Side-chain replacements in a nanobody directed at a Morganellaceae HTH domain-containing protein

The target was an HTH domain-containing protein from Morganellaceae.

Target sequence: MAIKLMVLGREGIFVALFTQQRLNQIFASILDEVVPQDELAKRFSVSTRTIRSDINEINALIQNYSAHILYERGHGYRLKVDDEALFAKLTQ

Starting nanobody sequence, numbered sequentially from its first residue: QVQLVESGGGLVRPGGSLRLSCAASGSSGIILSMGWYRQAPGKQRELVARIILGFLMEYADSVKGRFTISRDNAKNAVYLQMNSLKPEDTAVYYCNARVLSGDIKRYWGQGTQVTVSS

Co-folded model of the target and the binder:
Amino acid sequence: MAIKLMVLGREGIFVALFTQQRLNQIFASILDEVVPQDELAKRFSVSTRTIRSDINEINALIQNYSAHILYERGHGYRLKVDDEALFAKLTQ
Amino acid sequence: QVQLVESGGGLVRPGGSLRLSCAASGSSGIILSMGWYRQAPGKQRELVARIILGFLMEYADSVKGRFTISRDNAKNAVYLQMNSLKPEDTAVYYCNARVLSGDIKRYWGQGTQVTVSS
Repeated sequence: MAIKLMVLGREGIFVALFTQQRLNQIFASILDEVVPQDELAKRFSVSTRTIRSDINEINALIQNYSAHILYERGHGYRLKVDDEALFAKLTQ
Repeated sequence: QVQLVESGGGLVRPGGSLRLSCAASGSSGIILSMGWYRQAPGKQRELVARIILGFLMEYADSVKGRFTISRDNAKNAVYLQMNSLKPEDTAVYYCNARVLSGDIKRYWGQGTQVTVSS
């Protein structure tokens, strides 16, 4: 069972994995596609060092669900899932 | 193999509302995301709204506050409530899903026309 947070937004309360919205948005982007580090840094107006730290924080959570974000040289960050049944618990 | 079935498009006046539906069938994998993209004539297809892992929501800036995405877990379905519609919302709206089953595969619906016009 994933630990999910209730977050107050402009359109009411919604569920998130992280209190920092940047982390939720980075994770959502990487689930959609392989994303270059520079693109993330530009999108969120932060340094690439901050992006690497954000990825480490995301990985600290999703490793509990048999997944991690890998840096693919020349392409960017990519999701890898080792156990789909365990990872699926994030969708519950 | 996943099939996406869209419905709910139509013609409305500016300021009106529509509700789009998309249901996924045939899936044995994990639905990573479901949502809506749109394409107006002469423009590139763009993200409108999506739900990731069933609970993380992302919206295009142009629709924030007017559109709301939601889901029905039991049916693997998503809905897009579109309020305060504007002529610039006129487009073909496509349901999209990303499904993990060994690898990540992308699926598209056939599209539903939304026309906002006086």

All structures and effects described here were computed rather than measured, and may not reflect real binding.

Step 1. Ile52Val/Leu56Met yielded a binder predicted to grip the target more firmly than the starting design did. In CDR2, the smaller Val52 kept isoleucine's contact with target Ala28 but lost that with Leu31. Met56 touched target Ala16 and Asn24, as leucine had, and also reached Leu17. The longer, flexible methionine may have fitted this surface better, although neither replacement was tested alone. This variant became the parent sequence.

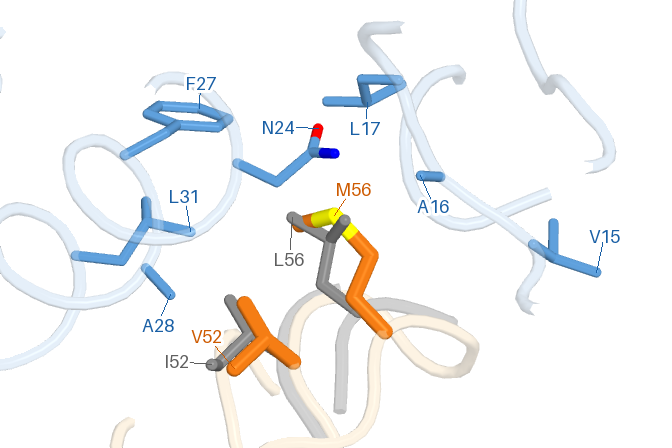
Ile52Val/Leu56Met near target Ala16, Leu17, Asn24, Ala28 and Leu31, with old side chains in gray, new ones in orange and target residues in blue. Each close-up shows one of several predicted models, with close polar atoms joined by dashes; some don't hold up in repeat predictions, and the text doesn't count them.

Step 2. The double replacement Leu32Glu/Arg98Asn greatly weakened predicted binding relative to the parent sequence and was discarded. Leu32 in CDR1 had rested against target Leu31 and Phe87, while Arg98 in CDR3 had formed a salt bridge with target Asp32 and a hydrogen bond to its backbone. The variant could not be placed reliably on the target. Putting a carboxylate beside hydrophobic residues and removing a positive partner for Asp32 were both plausible causes.

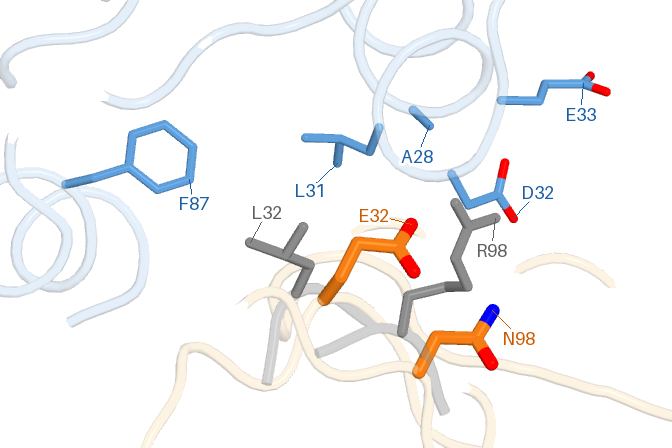
Leu32Glu/Arg98Asn with target Ala28, Leu31, Asp32, Glu33 and Phe87.

Step 3. Arg50Lys/Phe55Gln seemed to diminish computed affinity sharply, and the parent sequence was kept. In CDR2, Arg50 had made a salt bridge with target Asp32 and a hydrogen bond to the Ala28 backbone, and Phe55 had lain against target Lys4, Val15, Ala16 and Leu17. No dependable binding arrangement emerged for the variant. Lysine preserved the charge but not arginine's hydrogen-bonding geometry, and glutamine exchanged an aromatic ring for a polar amide, so either could have been responsible.

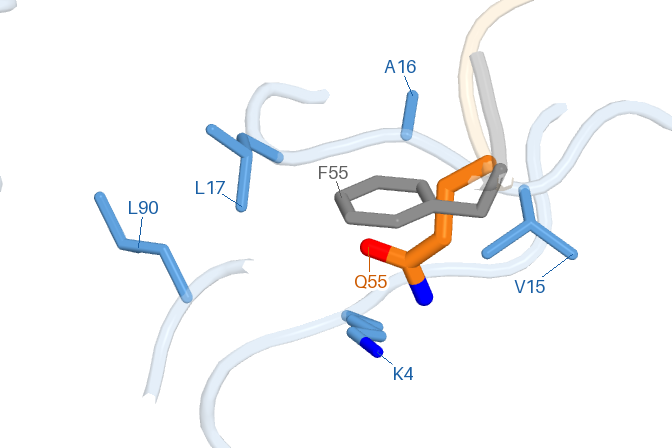
Phe55Gln, with the variant overlaid on the parent's pose, beside target Lys4, Val15, Ala16, Leu17 and Leu90.

Step 4. Ser101Asn/Lys105Arg probably left the binder holding the target more tightly, according to the prediction, and both CDR3 replacements were carried forward. Residue 101 only grazed target Glu84 before and after, and residue 105 had no consistent contact in either form. Elsewhere, binder Leu32 gained contact with target Leu79 and binder Ser33 formed a hydrogen bond with target Asp32, while binder Met56 drew away from Ala16, Leu17 and Asn24. The contacts of the replaced residues did not explain the gain, which may have been indirect.

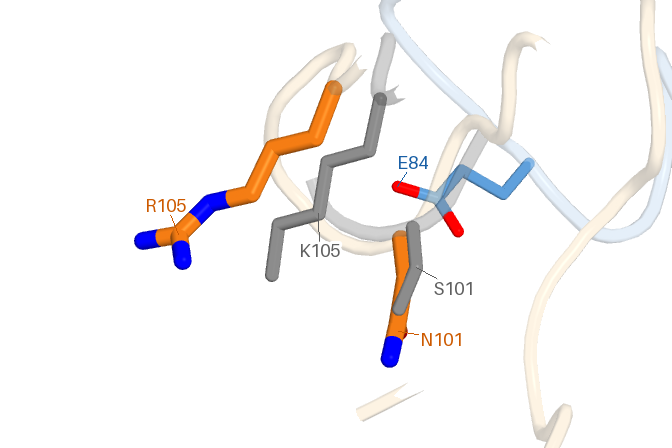
Ser101Asn/Lys105Arg with target Glu84.

Step 5. The assessment of Leu100Arg/Ile104Val was a large loss in predicted affinity, and neither replacement was kept. Leu100 in CDR3 had nestled against target Val81, Glu84 and Phe87. Arginine retained Val81 and formed a salt bridge with Glu84, but gave up Phe87. Residue 104 shifted from target Leu79 to Asp32, and binder Leu32 lost target Leu79 and Phe87. The new charge pair apparently could not make up for the lost hydrophobic packing.

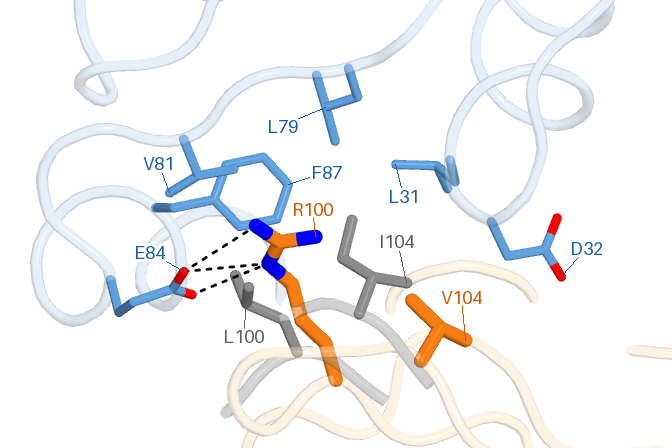
Leu100Arg/Ile104Val with target Asp32, Leu79, Val81, Glu84 and Phe87.

Step 6. What Ser33Thr did to modelled binding was strengthen it, and this variant became the parent sequence. Ser33 in CDR1 had touched target Asp32 and formed a hydrogen bond with it. Threonine preserved both interactions and also reached target Leu31, suggesting that its extra methyl group added nonpolar contact while the hydroxyl still served the aspartate. Binder Met56 also regained target Ala16 and Leu17, though it lost Phe27.

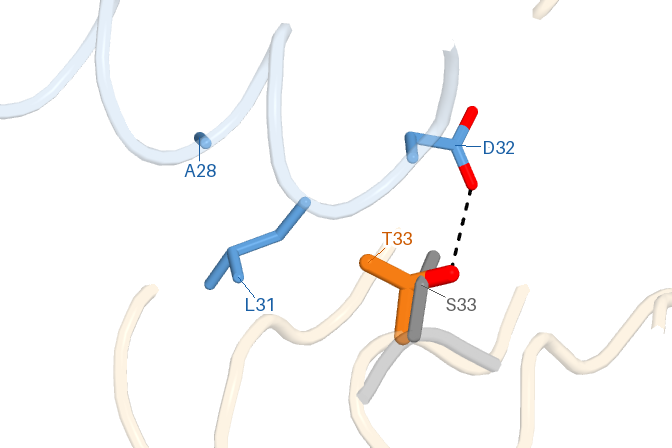
Ser33Thr with target Ala28, Leu31 and Asp32.

Step 7. Thr33Lys/Glu58His yielded a binder expected to grip the target about as firmly as the parent sequence, which was retained. Lys33 gave up target Leu31, but formed a salt bridge with Asp32 and a hydrogen bond to the Ala28 backbone. In CDR2, His58 only skimmed target Ala28, against which glutamate had rested. Binder Arg98 gained a salt bridge with target Asp32, whereas binder Tyr37 lost its hydrogen bond there and binder Leu32 lost target Leu79 and Phe87. These gains and losses may have cancelled.

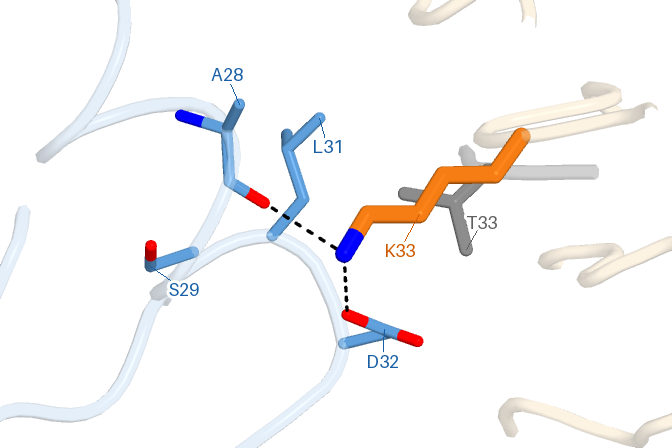
Thr33Lys with target Ala28, Ser29, Leu31 and Asp32.

Step 8. The CDR1 replacements Ile30Pro/Leu32Val severely weakened predicted binding and were dropped. Ile30 had contacted Glu84, Phe87 and Ala88 on a target helix, of which proline kept only Ala88. The shorter Val32 touched target Leu31 instead of Leu79 and Phe87, and binder Thr33 lost its interactions with target Leu31 and Asp32. Reduced coverage of Phe87 may have contributed, as may the constraint that proline places on a loop's backbone.

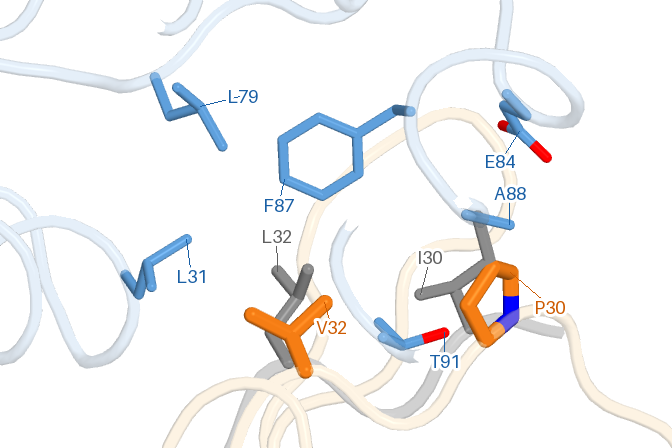
Ile30Pro/Leu32Val with target Leu31, Leu79, Glu84, Phe87 and Ala88.

Step 9. Thr33Tyr/Arg106Tyr appeared to diminish modelled affinity and was not adopted. Tyr33 still formed a hydrogen bond with target Asp32 but no longer touched Leu31. In CDR3, Tyr106 kept arginine's hydrogen bond to the Asp32 backbone, while the salt bridge gave way to another hydrogen bond. Binder Tyr37 also lost its bond to that aspartate. The missing positive charge, or crowding by the added rings, could have accounted for the decline.

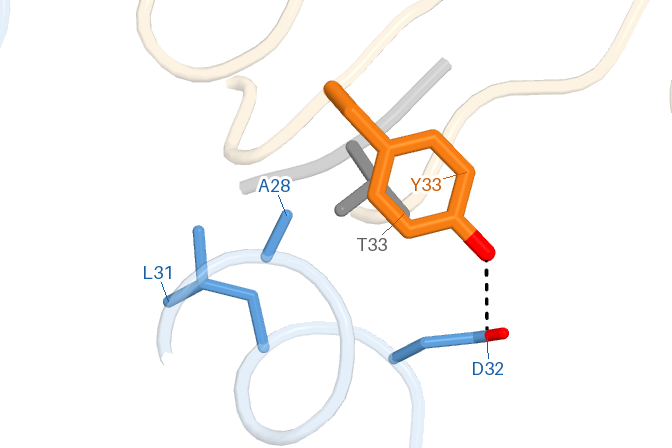
Thr33Tyr with target Ala28, Leu31 and Asp32.

Step 10. Phe55His/Asn101Tyr was predicted to leave the binder holding the target far less tightly, so the parent sequence stood. His55 kept target Val15 but left Lys4, Ala16 and Leu17. It instead touched Thr91 and made hydrogen bonds with the target backbone at Val15, Leu90 and Gln92. Tyr101, like asparagine, hardly met target Glu84. The new polar bonds seemed a poor exchange for phenylalanine's packing, although CDR1 also lost hydrophobic contacts and an effect of Tyr101 could not be excluded.

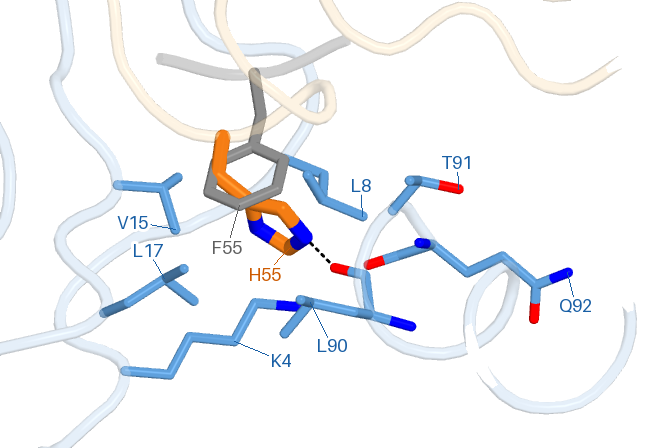
Phe55His with target Lys4, Val15, Leu17, Leu90, Thr91 and Gln92.

Step 11. For Met56Ile/Gly102Ala, the computed outcome was a loss in affinity, and the pair was set aside. Met56 had reached target Ala16, Leu17 and Asn24, whereas the shorter, branched isoleucine only brushed Val15 and Ala28. In CDR3, Ala102 preserved the hydrogen bond that glycine's backbone had made to target Glu84. Lost reach at position 56 was the visible change, but a conformational cost of replacing glycine was also possible.

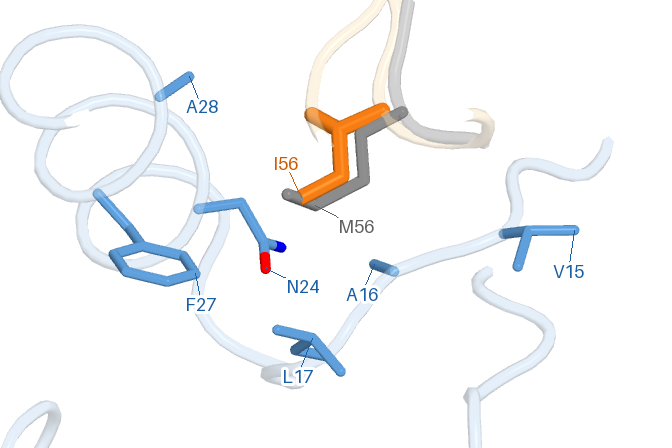
Met56Ile with target Val15, Ala16, Leu17, Asn24 and Ala28.

Step 12. What Leu32Lys/Gly102Asp did to predicted binding was weaken it greatly, and it was not carried forward. In the parent sequence, Leu32 had lain against target Leu79 and Phe87, and the Gly102 backbone had bonded to target Glu84. The variant's position on the target was too uncertain to assign contacts. Lysine presumably suited the hydrophobic patch poorly, and aspartate may have been repelled by Glu84.

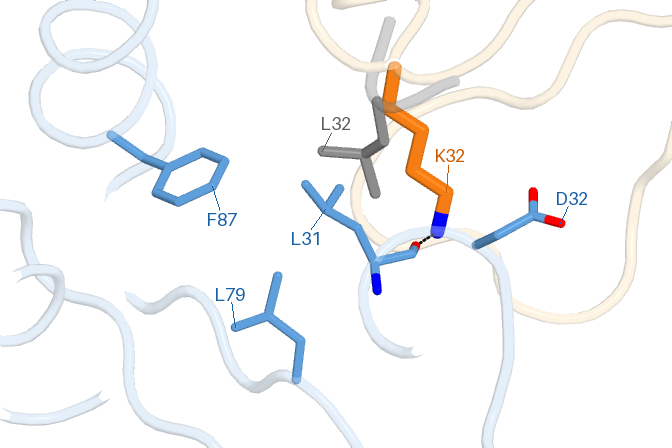
Leu32Lys with target Leu31, Asp32, Leu79 and Phe87.

Step 13. Val99Ile yielded a binder computed to grip the target about as firmly as the parent sequence, which remained in place. Neither side chain at this CDR3 position made lasting contact with the target, so the added carbon probably had little to act on. Binder Glu58 lost its contact with target Ala28 at no evident cost.

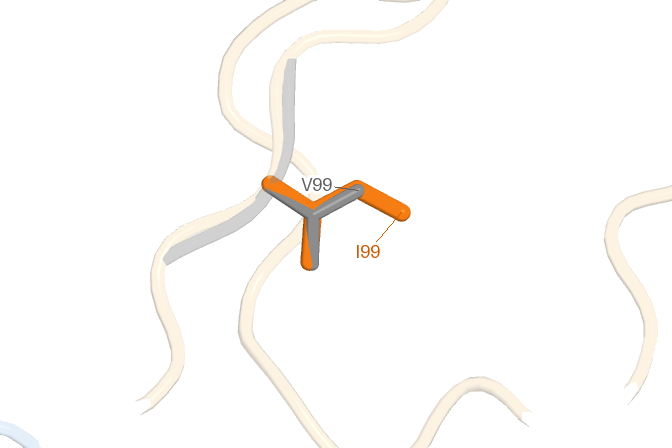
Val99Ile, with no target residue near enough to be drawn.

Step 14. The paired replacements Phe55Ile/Asn101Gly sharply weakened modelled binding and were rejected. Ile55 retained target Val15 and Leu17 but not Lys4 or Ala16, while residue 101 remained at the margin of target Glu84. Hydrophobic character alone therefore appeared insufficient at position 55, where a broad, flat ring covered more of the target. Added loop flexibility from Gly101 may also have played a part.

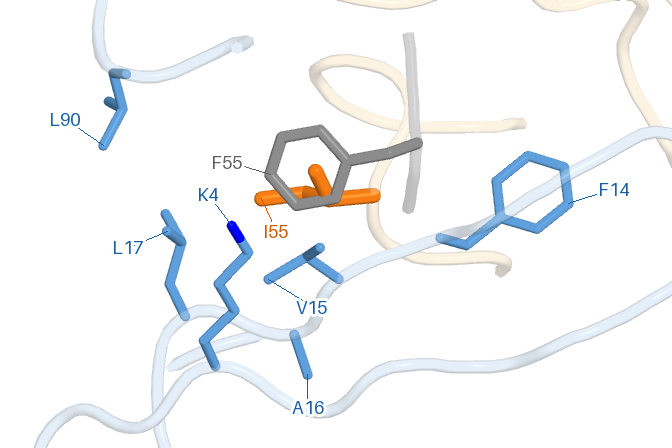
Phe55Ile with target Lys4, Phe14, Val15, Ala16, Leu17 and Leu90.

Step 15. Leu53Thr seemed to diminish predicted affinity greatly, and leucine was retained. Leu53 in CDR2 had sat among target Phe27, Leu31, Phe87, Leu90 and Thr91, whereas threonine touched only Thr91. Binder Ile30, Leu32 and Phe55 also lost contact with target Phe87, Leu79 and Lys4, respectively. Because the replacement was made alone, the loss could be assigned to position 53, where threonine was probably too short and polar to fill the hydrophobic site.

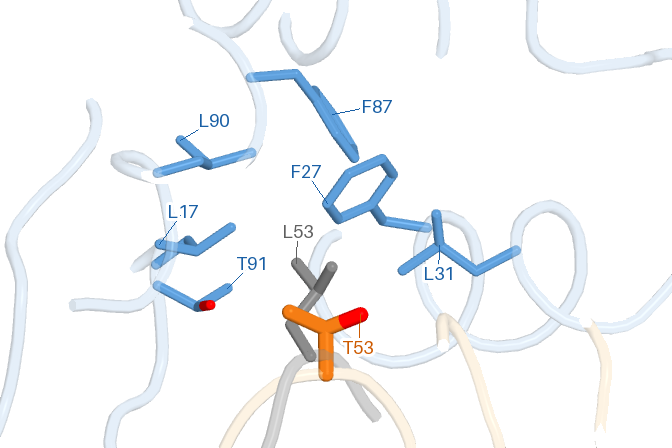
Leu53Thr with target Phe27, Leu31, Phe87, Leu90 and Thr91.

Step 16. Glu58Leu/Leu100Lys was expected to leave the binder attached far less tightly and was discarded. Leu58 made only glancing contact with target Gln21, Asn24 and Ala28, where glutamate had rested against Ala28. Lys100 kept target Val81 and formed a salt bridge with Glu84 but lost Phe87, and binder Ile104 lost target Leu79. The resemblance to step 5 suggested that nonpolar contact with Phe87 mattered more at position 100 than charge pairing did, though neither step isolated that position.

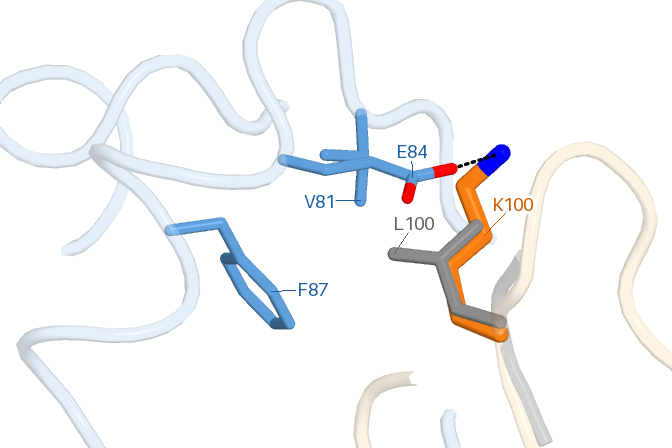
Leu100Lys with target Val81, Glu84 and Phe87.

Step 17. The assessment of Asp103Thr was no real difference in predicted affinity, and the parent sequence was kept. Neither aspartate nor threonine at this CDR3 position engaged the target consistently, which suggested that the charge was dispensable. Binder Glu58 lost target Ala28 and binder Leu100 lost target Phe87, so the loss of that Phe87 contact was unlikely to explain steps 5 and 16 by itself.

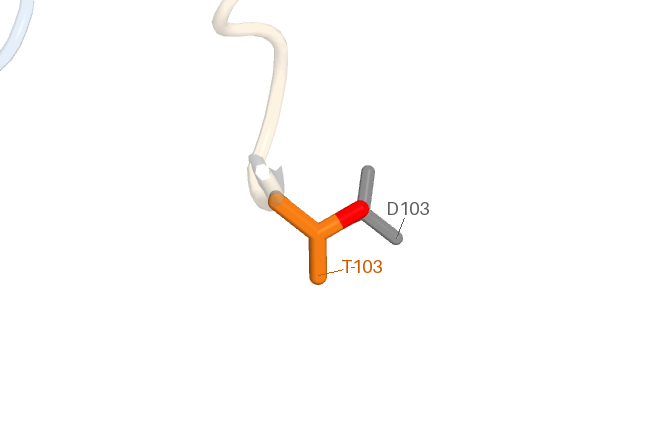
Asp103Thr, with no target residue near enough to be drawn.

The best design overall came from step 6 and carried Ser33Thr/Ile52Val/Leu56Met/Ser101Asn/Lys105Arg. It was predicted to bind far more strongly than the starting nanobody, and its interface was modelled with confidence.

Final sequence: QVQLVESGGGLVRPGGSLRLSCAASGSSGIILTMGWYRQAPGKQRELVARIVLGFMMEYADSVKGRFTISRDNAKNAVYLQMNSLKPEDTAVYYCNARVLNGDIRRYWGQGTQVTVSS

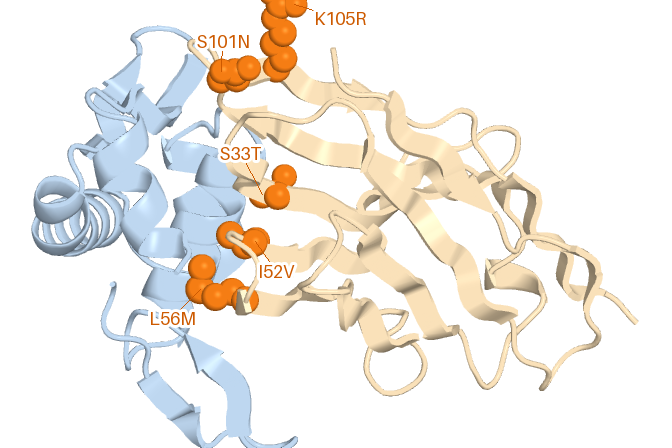
The whole final complex, with the target in pale blue, the binder in pale orange and side chains that differ from the start as orange spheres.

The predictions favored a binder that covered the hydrophobic surface around target Phe87 with sizeable aliphatic side chains, namely Ile30, Leu32, Leu53 and Leu100. The evidence was most direct for Leu53, the only one of these replaced alone. Along target Val15, Ala16 and Leu17, the favored designs paired an aromatic Phe55 with a flexible Met56, although the methionine's contacts varied between steps.

Target Asp32 was the polar center of the interface, forming salt bridges with binder Arg50 and Arg106 and hydrogen bonds with Thr33 and framework Tyr37. Binder Arg98 bonded to the neighboring target Leu31 backbone, and the Gly102 backbone engaged target Glu84. At position 33, the predictions preferred threonine to serine and tolerated lysine in combination with His58. Positions 99 and 103, which lacked consistent target contact, accepted the modest changes tried.

The predictions disfavored a small polar residue at position 53. They also disfavored variants with a charged or shorter side chain at 32, a positive charge at 100, or glutamine, histidine or isoleucine at 55, though each of these carried a second replacement. Overall, they favored keeping both the hydrophobic packing and the partners of target Asp32, and did not reward new salt bridges or hydrogen bonds gained at the expense of the packing around target Phe87.